The target was a DNA methylase from Lachnospiraceae, possibly a single domain of it.

Target sequence: MRKYKLISALAEETAKEVVRNEESWRRYLNTASRLYKYPFKEQLLIYAQRPDATACASIEIWNEKMHCWVNKGAKGIALIDEDSFSGLKYVFDISDVHKARKIGQFPNLWEMREEHMEAVISRLEKTYGDTDREAGFVGRIREIAGRIAEDCYKELTVLRTISQSITRCRLQP

Starting nanobody, numbered sequentially along the chain: QVQLQESGGGLVQPGGSLRLSCAASGSTEGLLIRGWYRQPPGKQREWVATILFRGSTLYADSVKGRFAISRDNAKNTVYLQMNDLKPEDTAVYYCNAGLVDDESWGQGTQVTVSS

Predicted complex (target, then binder):
Amino acid sequence: MRKYKLISALAEETAKEVVRNEESWRRYLNTASRLYKYPFKEQLLIYAQRPDATACASIEIWNEKMHCWVNKGAKGIALIDEDSFSGLKYVFDISDVHKARKIGQFPNLWEMREEHMEAVISRLEKTYGDTDREAGFVGRIREIAGRIAEDCYKELTVLRTISQSITRCRLQP
Amino acid sequence: QVQLQESGGGLVQPGGSLRLSCAASGSTEGLLIRGWYRQPPGKQREWVATILFRGSTLYADSVKGRFAISRDNAKNTVYLQMNDLKPEDTAVYYCNAGLVDDESWGQGTQVTVSS
């Protein structure tokens, strides 16, 4: 079996786990909001392999653009890359690299905060209907997820839709 | 680092059954995948079965319906139940465990299916 099929199955398993309950949703959204620059499938795979990740990049990007070196013995995070021979590419979290002495720079990190949460909900409500304001962010996301699951196929569609809304809110200052 | 030890191999007649075990020790937390591979005589190592972190199982087409992978988390052990064994199942069976790009391997256990 190629590792590509293993990674695809891991993504499917993880999507099923994330939508299982509110606590699983919260853990996923905490990771995904930190990874807003990555496509949904990459966010999901990073979460599955390193839920505490904060910023990931290829070794080439760490070396050439950030002037950082991957620590000896660090373990890569496998992502789908349909254009490569193996079907996979590897990224490393910021916790697995160190700066070059004089010129290394770490990327700026962004986190979704309370002031961003209403914007995310408002975008989703335009498409999927109003939510109970007293349910809080996670409860309102769960209401919307339930509506999406009724309309289309479950786990990946739900997570993709919510991740896209997070990304759009980050890009709308 | 994870250390893996296979057991349960042996000689069996066609149609017979064996259960392989793969005990893990050392740094066993956070293992994402556990799997079985085999190397038939004179051939390259080939994938047999995988169990993922949350219990999903995957099988090679050649063993579907005959082999079953399972695990016991309390013992850090993964099993391969092999039923309806055939001469073409003769191989050294290796277990693996770890992350996608950093896997530990056992030394292997011989399975021979012969009259």

No experimental measurements were used, so every structure and binding effect here is a computational prediction.

The first design made G55→Y + S56→H in the binder's CDR2. Both original residues hydrogen-bonded to target E13 through their backbones, and S56 added a side-chain hydrogen bond and packing. Judged against the template (the best design so far, here the starting nanobody), the variant's predicted hold on the target was looser. It had no reliable pose. Bulky rings may not fit where small residues bring the backbone close to E13, though neither mutation was tested alone.

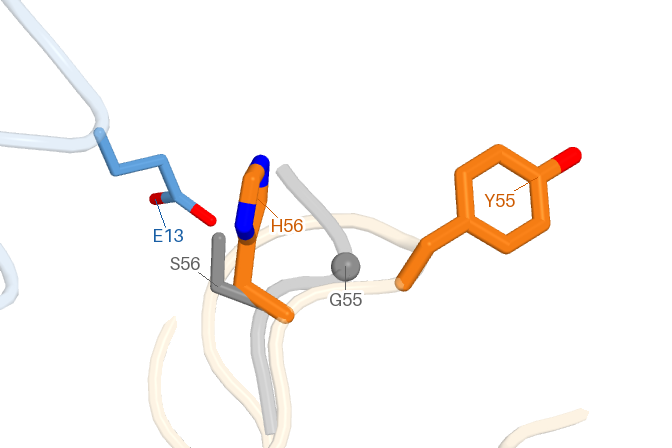
G55→Y + S56→H laid onto the template's pose near target E13, with old side chains in gray, new ones in orange and target residues in blue. Each close-up shows one of several predicted models, with close polar atoms joined by dashes; the text counts only contacts that most of the models share.

L58→I changed a CDR2 leucine that packed against L6 and A9 on a target helix. The binder carrying it was predicted to underperform the template, and its placement became uncertain. Isoleucine is just as hydrophobic but branches closer to the backbone, so shape probably mattered here.

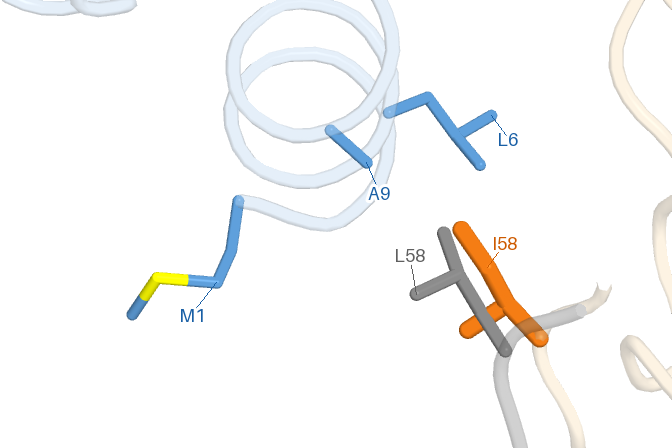
L58→I beside target M1, L6 and A9.

L32→M + S56→R + V100→T + E103→F touched all three binder loops. L32 had packed on target Q49 and S56 had bonded to E13. V100 had lain against target I7 and A78 with a backbone hydrogen bond to K3, while E103 formed a salt bridge with K3. The bottom line was much poorer predicted binding, with no dependable pose. Crowding near E13 and a hydroxyl in a hydrophobic contact were plausible causes, but could not be separated.

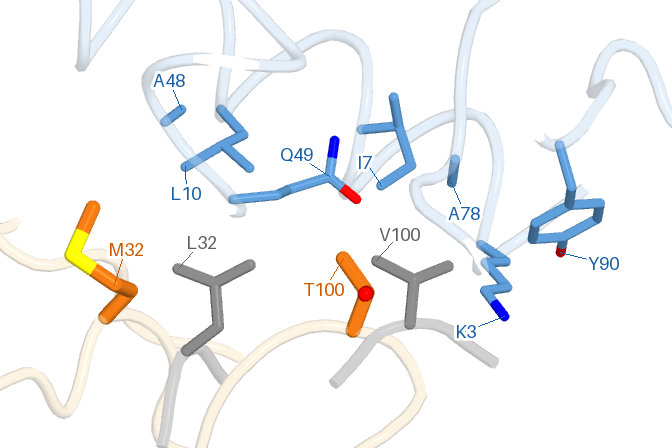
V100→T and L32→M among target K3, I7, L10, Q49 and A78.

L99→P replaced a CDR3 leucine that rested against target K75. Its predicted hold was neither firmer nor looser than the template's, and the template was kept. Proline made no lasting contact with the target, which suggested that the leucine's packing contributed little.

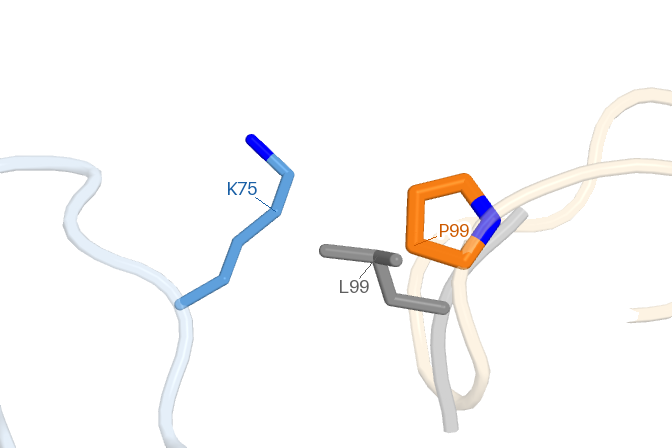
L99→P next to target K75.

In F53→Y + V100→E, the CDR2 phenylalanine had only grazed target E13, whereas the CDR3 valine had packed on I7 and A78 and bonded to K3 through its backbone. This binder was expected to fall far short of the template. No convincing complex emerged. Pressing a charged carboxylate against hydrophobic residues is costly, making V100→E the likelier cause, although the tyrosine could have contributed.

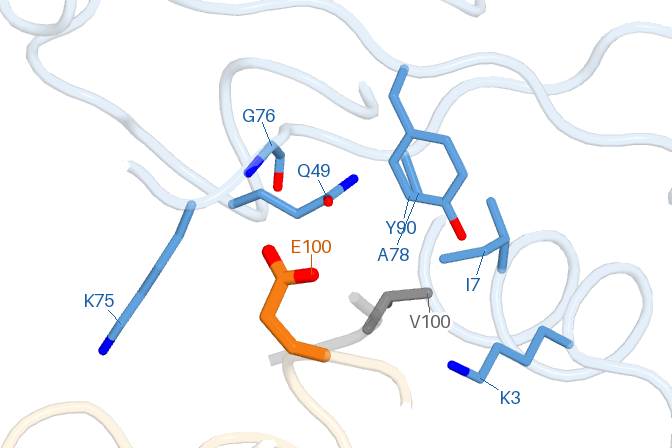
V100→E laid onto the template's pose, near target K3, I7, A78 and Y90.

I33→F enlarged a CDR1 residue that packed on target L6. The result was improved predicted binding, and this design became the template. F33 still packed on L6, while binder L52 lost its contact with that leucine and binder D101 gained a hydrogen bond to target Y90. The broad ring probably covered L6 more fully and let the neighboring loops settle differently.

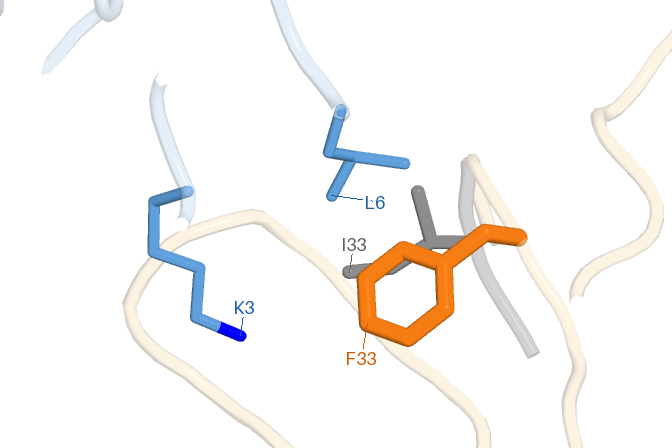
I33→F beside target K3 and L6.

R54→S shortened a CDR2 arginine that packed on target E13 and E17, formed a salt bridge with E17 and bonded to E13 through its backbone. Against the template, the modelled grip was about the same, so the mutation was not kept. Serine hydrogen-bonded to E13 and packed on it but no longer reached E17. Binder L32 and F53 gained packing on target L10, and F53 on E13, while binder S56 lost its bonds to E13 and L58 left A9. These shifts may have offset one another, and the salt bridge appeared dispensable.

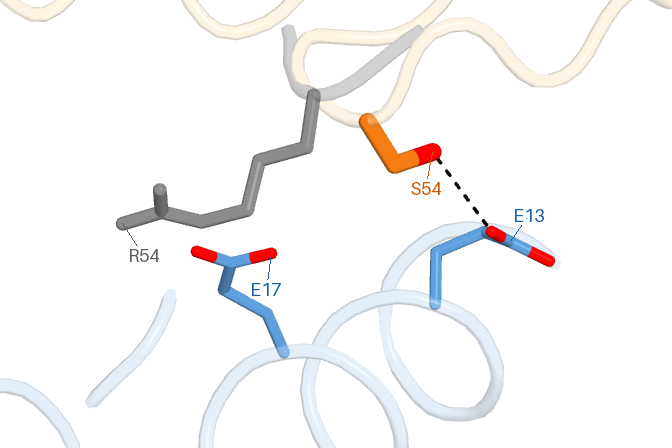
R54→S near target E13 and E17.

The next design combined G30→D + F33→I + S56→G + D102→E. Binder G30 had no stable contact, F33 covered target L6, S56 bonded to E13, and D102 packed on K75 and paired with its charge. The variant was predicted to bind far less well than the template and could not be placed with confidence. Returning to isoleucine undid the earlier gain, and glycine removed a hydroxyl that bonded to E13, but each mutation's share was unknown.

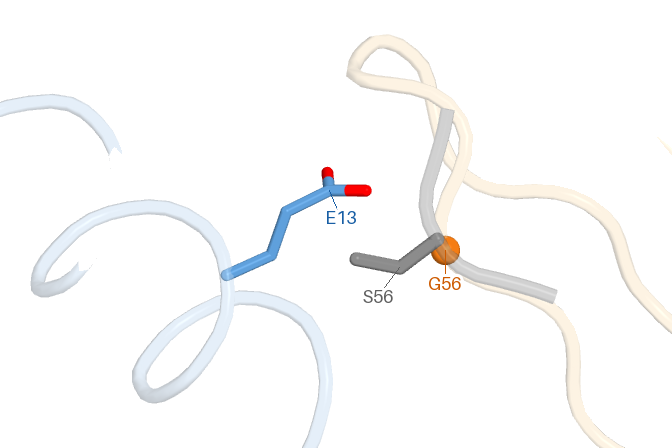
S56→G beside target E13.

F33→Y + R54→T + G55→P + L99→A altered the binder's ring on target L6, its arginine across E13 and E17, its glycine bonded to E13, and a leucine that now only brushed K75. The verdict was much weaker predicted binding, with the pose unresolved. Proline lacks a backbone NH and restricts the turns a loop can make, so it may have disrupted the approach to E13. A new hydroxyl near L6 was another possible cost.

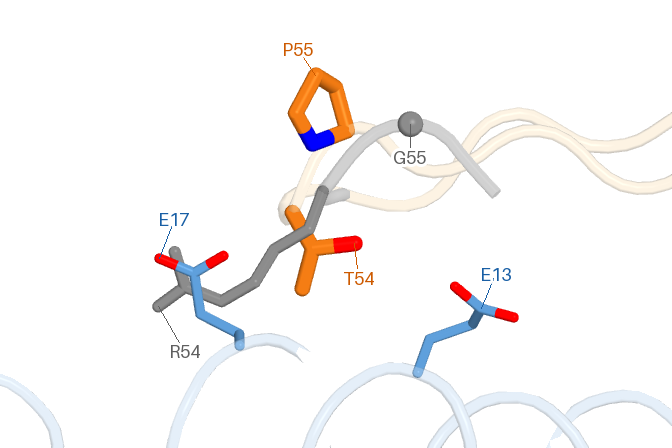
R54→T and G55→P near target E13 and E17.

F33→I + L52→N + R54→G + G55→E again changed the residue on target L6, along with the binder leucine packed on A9 and E13 and the arginine and glycine whose backbones bonded to E13. Compared with the template, the computed hold was far looser. No trustworthy pose was found. The design gave up hydrophobic surface and brought a negative charge toward an acidic stretch of the target, either of which could have hurt.

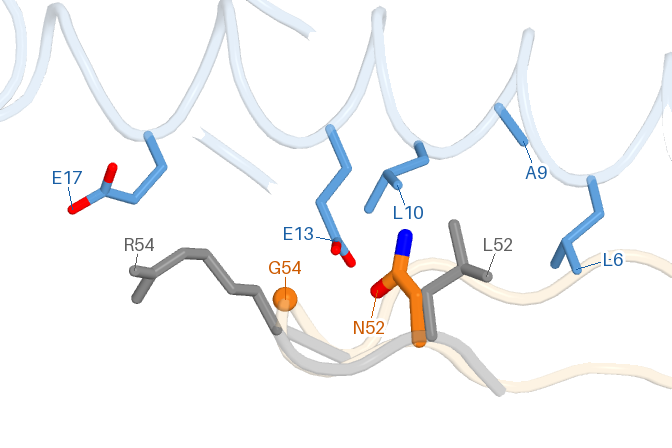
L52→N and R54→G laid onto the template's pose, along target L6, A9, L10, E13 and E17.

F53→N + R54→F + T57→L + E103→Q removed the binder's salt bridges from R54 to target E17 and from E103 to K3. F53 had only skimmed E13, and T57 had no regular partner. This binder was predicted to outperform the template, and all four mutations were carried forward. F54 kept the backbone bond to E13 and packed on E13 and E17. N53 still only skimmed E13, L57 and Q103 made no persistent contacts, and binder V100 lost its backbone bond to K3. A ring lying over the glutamates' aliphatic stems might explain the gain, but no design isolated it.

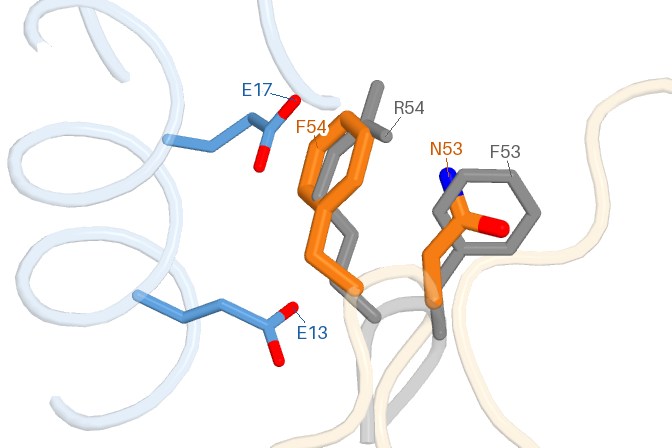
R54→F and F53→N near target E13 and E17.

L32→H + L52→R + F54→Y + L58→M made a set of hydrophobic binder residues more polar or more flexible. L32 had packed on target Q49, L52 on A9 and E13, F54 on E13 and E17, and L58 on M1 and A9. The upshot was far poorer predicted binding, without a well-defined pose. Arginine might seem a natural partner for E13, but at position 52 it may have been too long and polar for the surface around A9. The other mutations could equally have mattered.

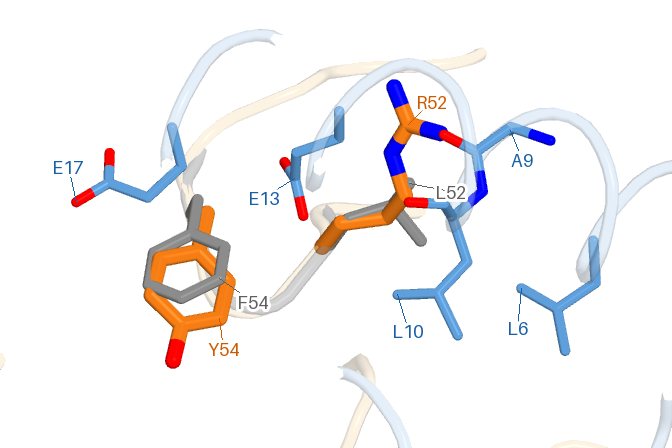
L52→R and F54→Y laid onto the template's pose, along target L6, A9, L10, E13 and E17.

T28→I + N53→K changed a CDR1 threonine with no steady target contact and the CDR2 asparagine at the edge of target E13. The variant's predicted hold was firmer than the template's, and it became the new template. I28 also lacked a steady contact. K53, however, bonded to E13 through its backbone and hydrogen-bonded to the backbone of target A48, while binder F54 gained packing on target T14. Lysine's long reach probably tied the loop to a second helix, though the two mutations arrived together.

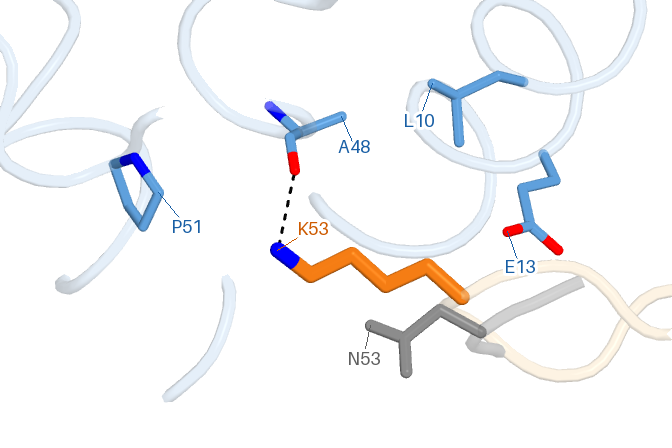
N53→K among target L10, E13, A48 and P51.

In L32→Y + D101→S, the binder leucine had by now been packing on target L10 as well as Q49. The aspartate had formed a salt bridge with target K3 and both packed on and hydrogen-bonded to Y90. This design was expected to bind less well than the template. Y32 kept Q49 but lost L10. S101 still packed on Y90, but exchanged the bonds to K3 and Y90 for a hydrogen bond to the backbone of target G76, and binder T50 lost contact with target M1. Both the lost hydrophobic packing and the lost charge pair could have contributed.

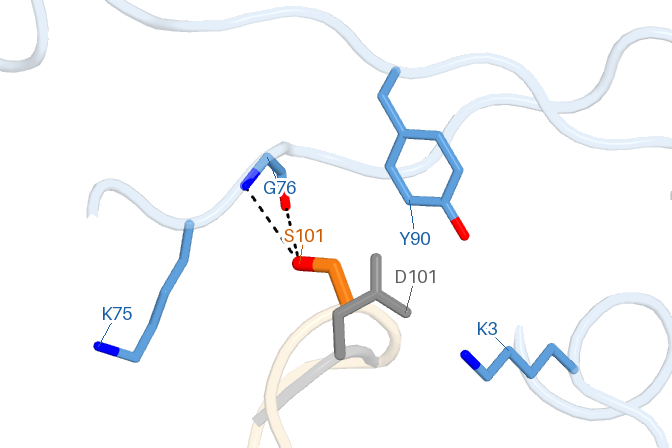
D101→S among target K3, K75, G76 and Y90.

D102→E lengthened an acidic CDR3 residue that, in this template, simply packed on target K75. On balance, predicted binding was essentially unaffected, and the aspartate stayed. Glutamate packed on K75 too, so the site seemed to tolerate either length.

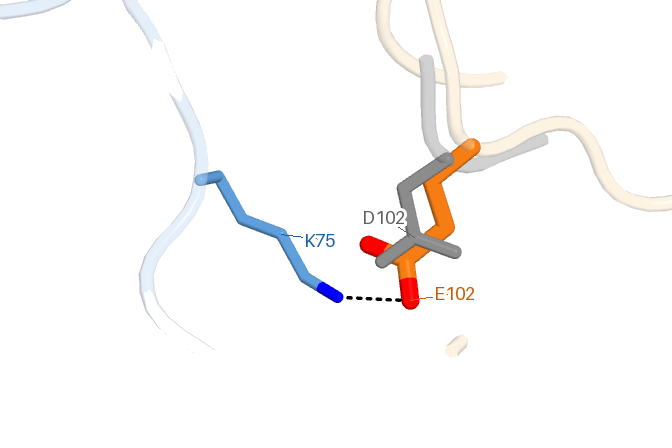
D102→E next to target K75.

K53→S shortened the binder lysine that linked target E13 to the backbone of A48. Measured against the template's prediction, the modelled hold was far looser. Serine made only glancing contact with E13, and binder F54 lost its packing on T14. This single mutation isolated position 53 and supported the idea that a long hydrogen-bond donor both reached A48 and helped seat the neighboring ring.

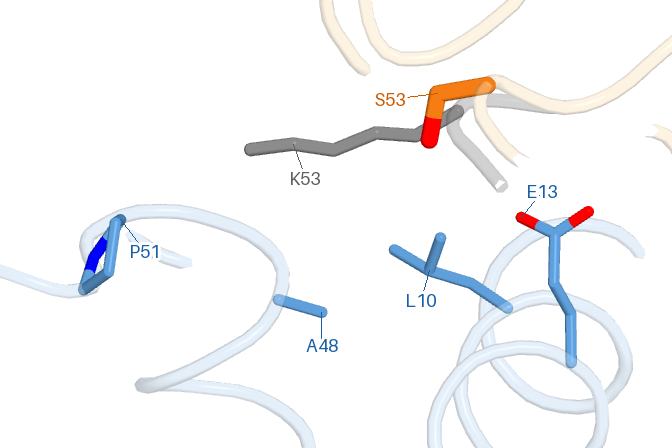
K53→S among target L10, E13, A48 and P51.

K53→D + F54→N replaced that same lysine and the binder phenylalanine, which lay across target E13, T14, E17 and A48. The binder carrying both was predicted to fall well behind the template, and no credible pose remained. Aspartate could not donate lysine's hydrogen bond and was probably repelled by E13, while asparagine offered much less packing surface than the ring.

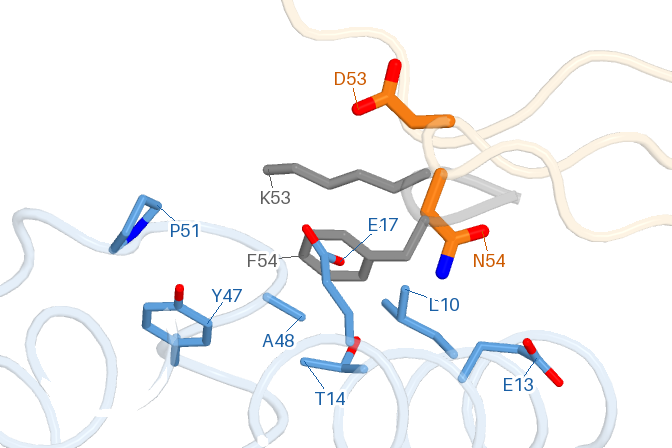
K53→D + F54→N among target E13, T14, E17 and A48.

The best design overall was the template established by T28→I + N53→K. Relative to the start it carried T28→I + I33→F + F53→K + R54→F + T57→L + E103→Q. It was predicted to bind far better than the starting nanobody, with a confidently modelled interface.

Its sequence was: QVQLQESGGGLVQPGGSLRLSCAASGSIEGLLFRGWYRQPPGKQREWVATILKFGSLLYADSVKGRFAISRDNAKNTVYLQMNDLKPEDTAVYYCNAGLVDDQSWGQGTQVTVSS

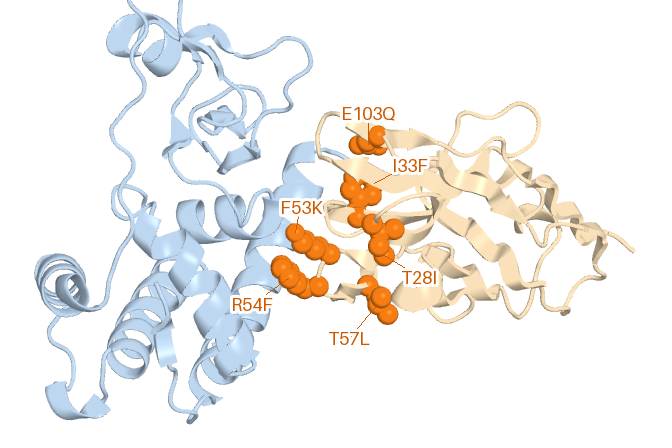
The whole final complex, with the target in pale blue, the binder in pale orange and side chains that differ from the start as orange spheres.

The predictions favored a binder that covered the target's N-terminal helix with hydrophobic side chains and placed its CDR2 backbone against E13. Single mutations gave the clearest support to phenylalanine at binder position 33 on target L6, lysine at 53 reaching the backbone of A48, and leucine over isoleucine at 58, which ended up against M1. Binder framework residues Y37 and W47, together with T50, also met M1.

Evidence from combined mutations was less direct. It favored binder leucines at 32 against target L10 and Q49 and at 52 against A9 and E13, phenylalanine at 54 across E13, T14 and E17, and small G55 and S56 beside E13. In CDR3 it favored valine at 100 on target I7 and A78, and aspartate at 101 between K3 and Y90. Binder positions 99 and 102, near target K75, were more forgiving, and the salt bridges from R54 and E103 were not needed.

The predictions argued against shortening K53 and, more tentatively, against bulk or proline in the 55–56 turn, acidic residues facing E13, and polar or charged replacements at 52 and 100.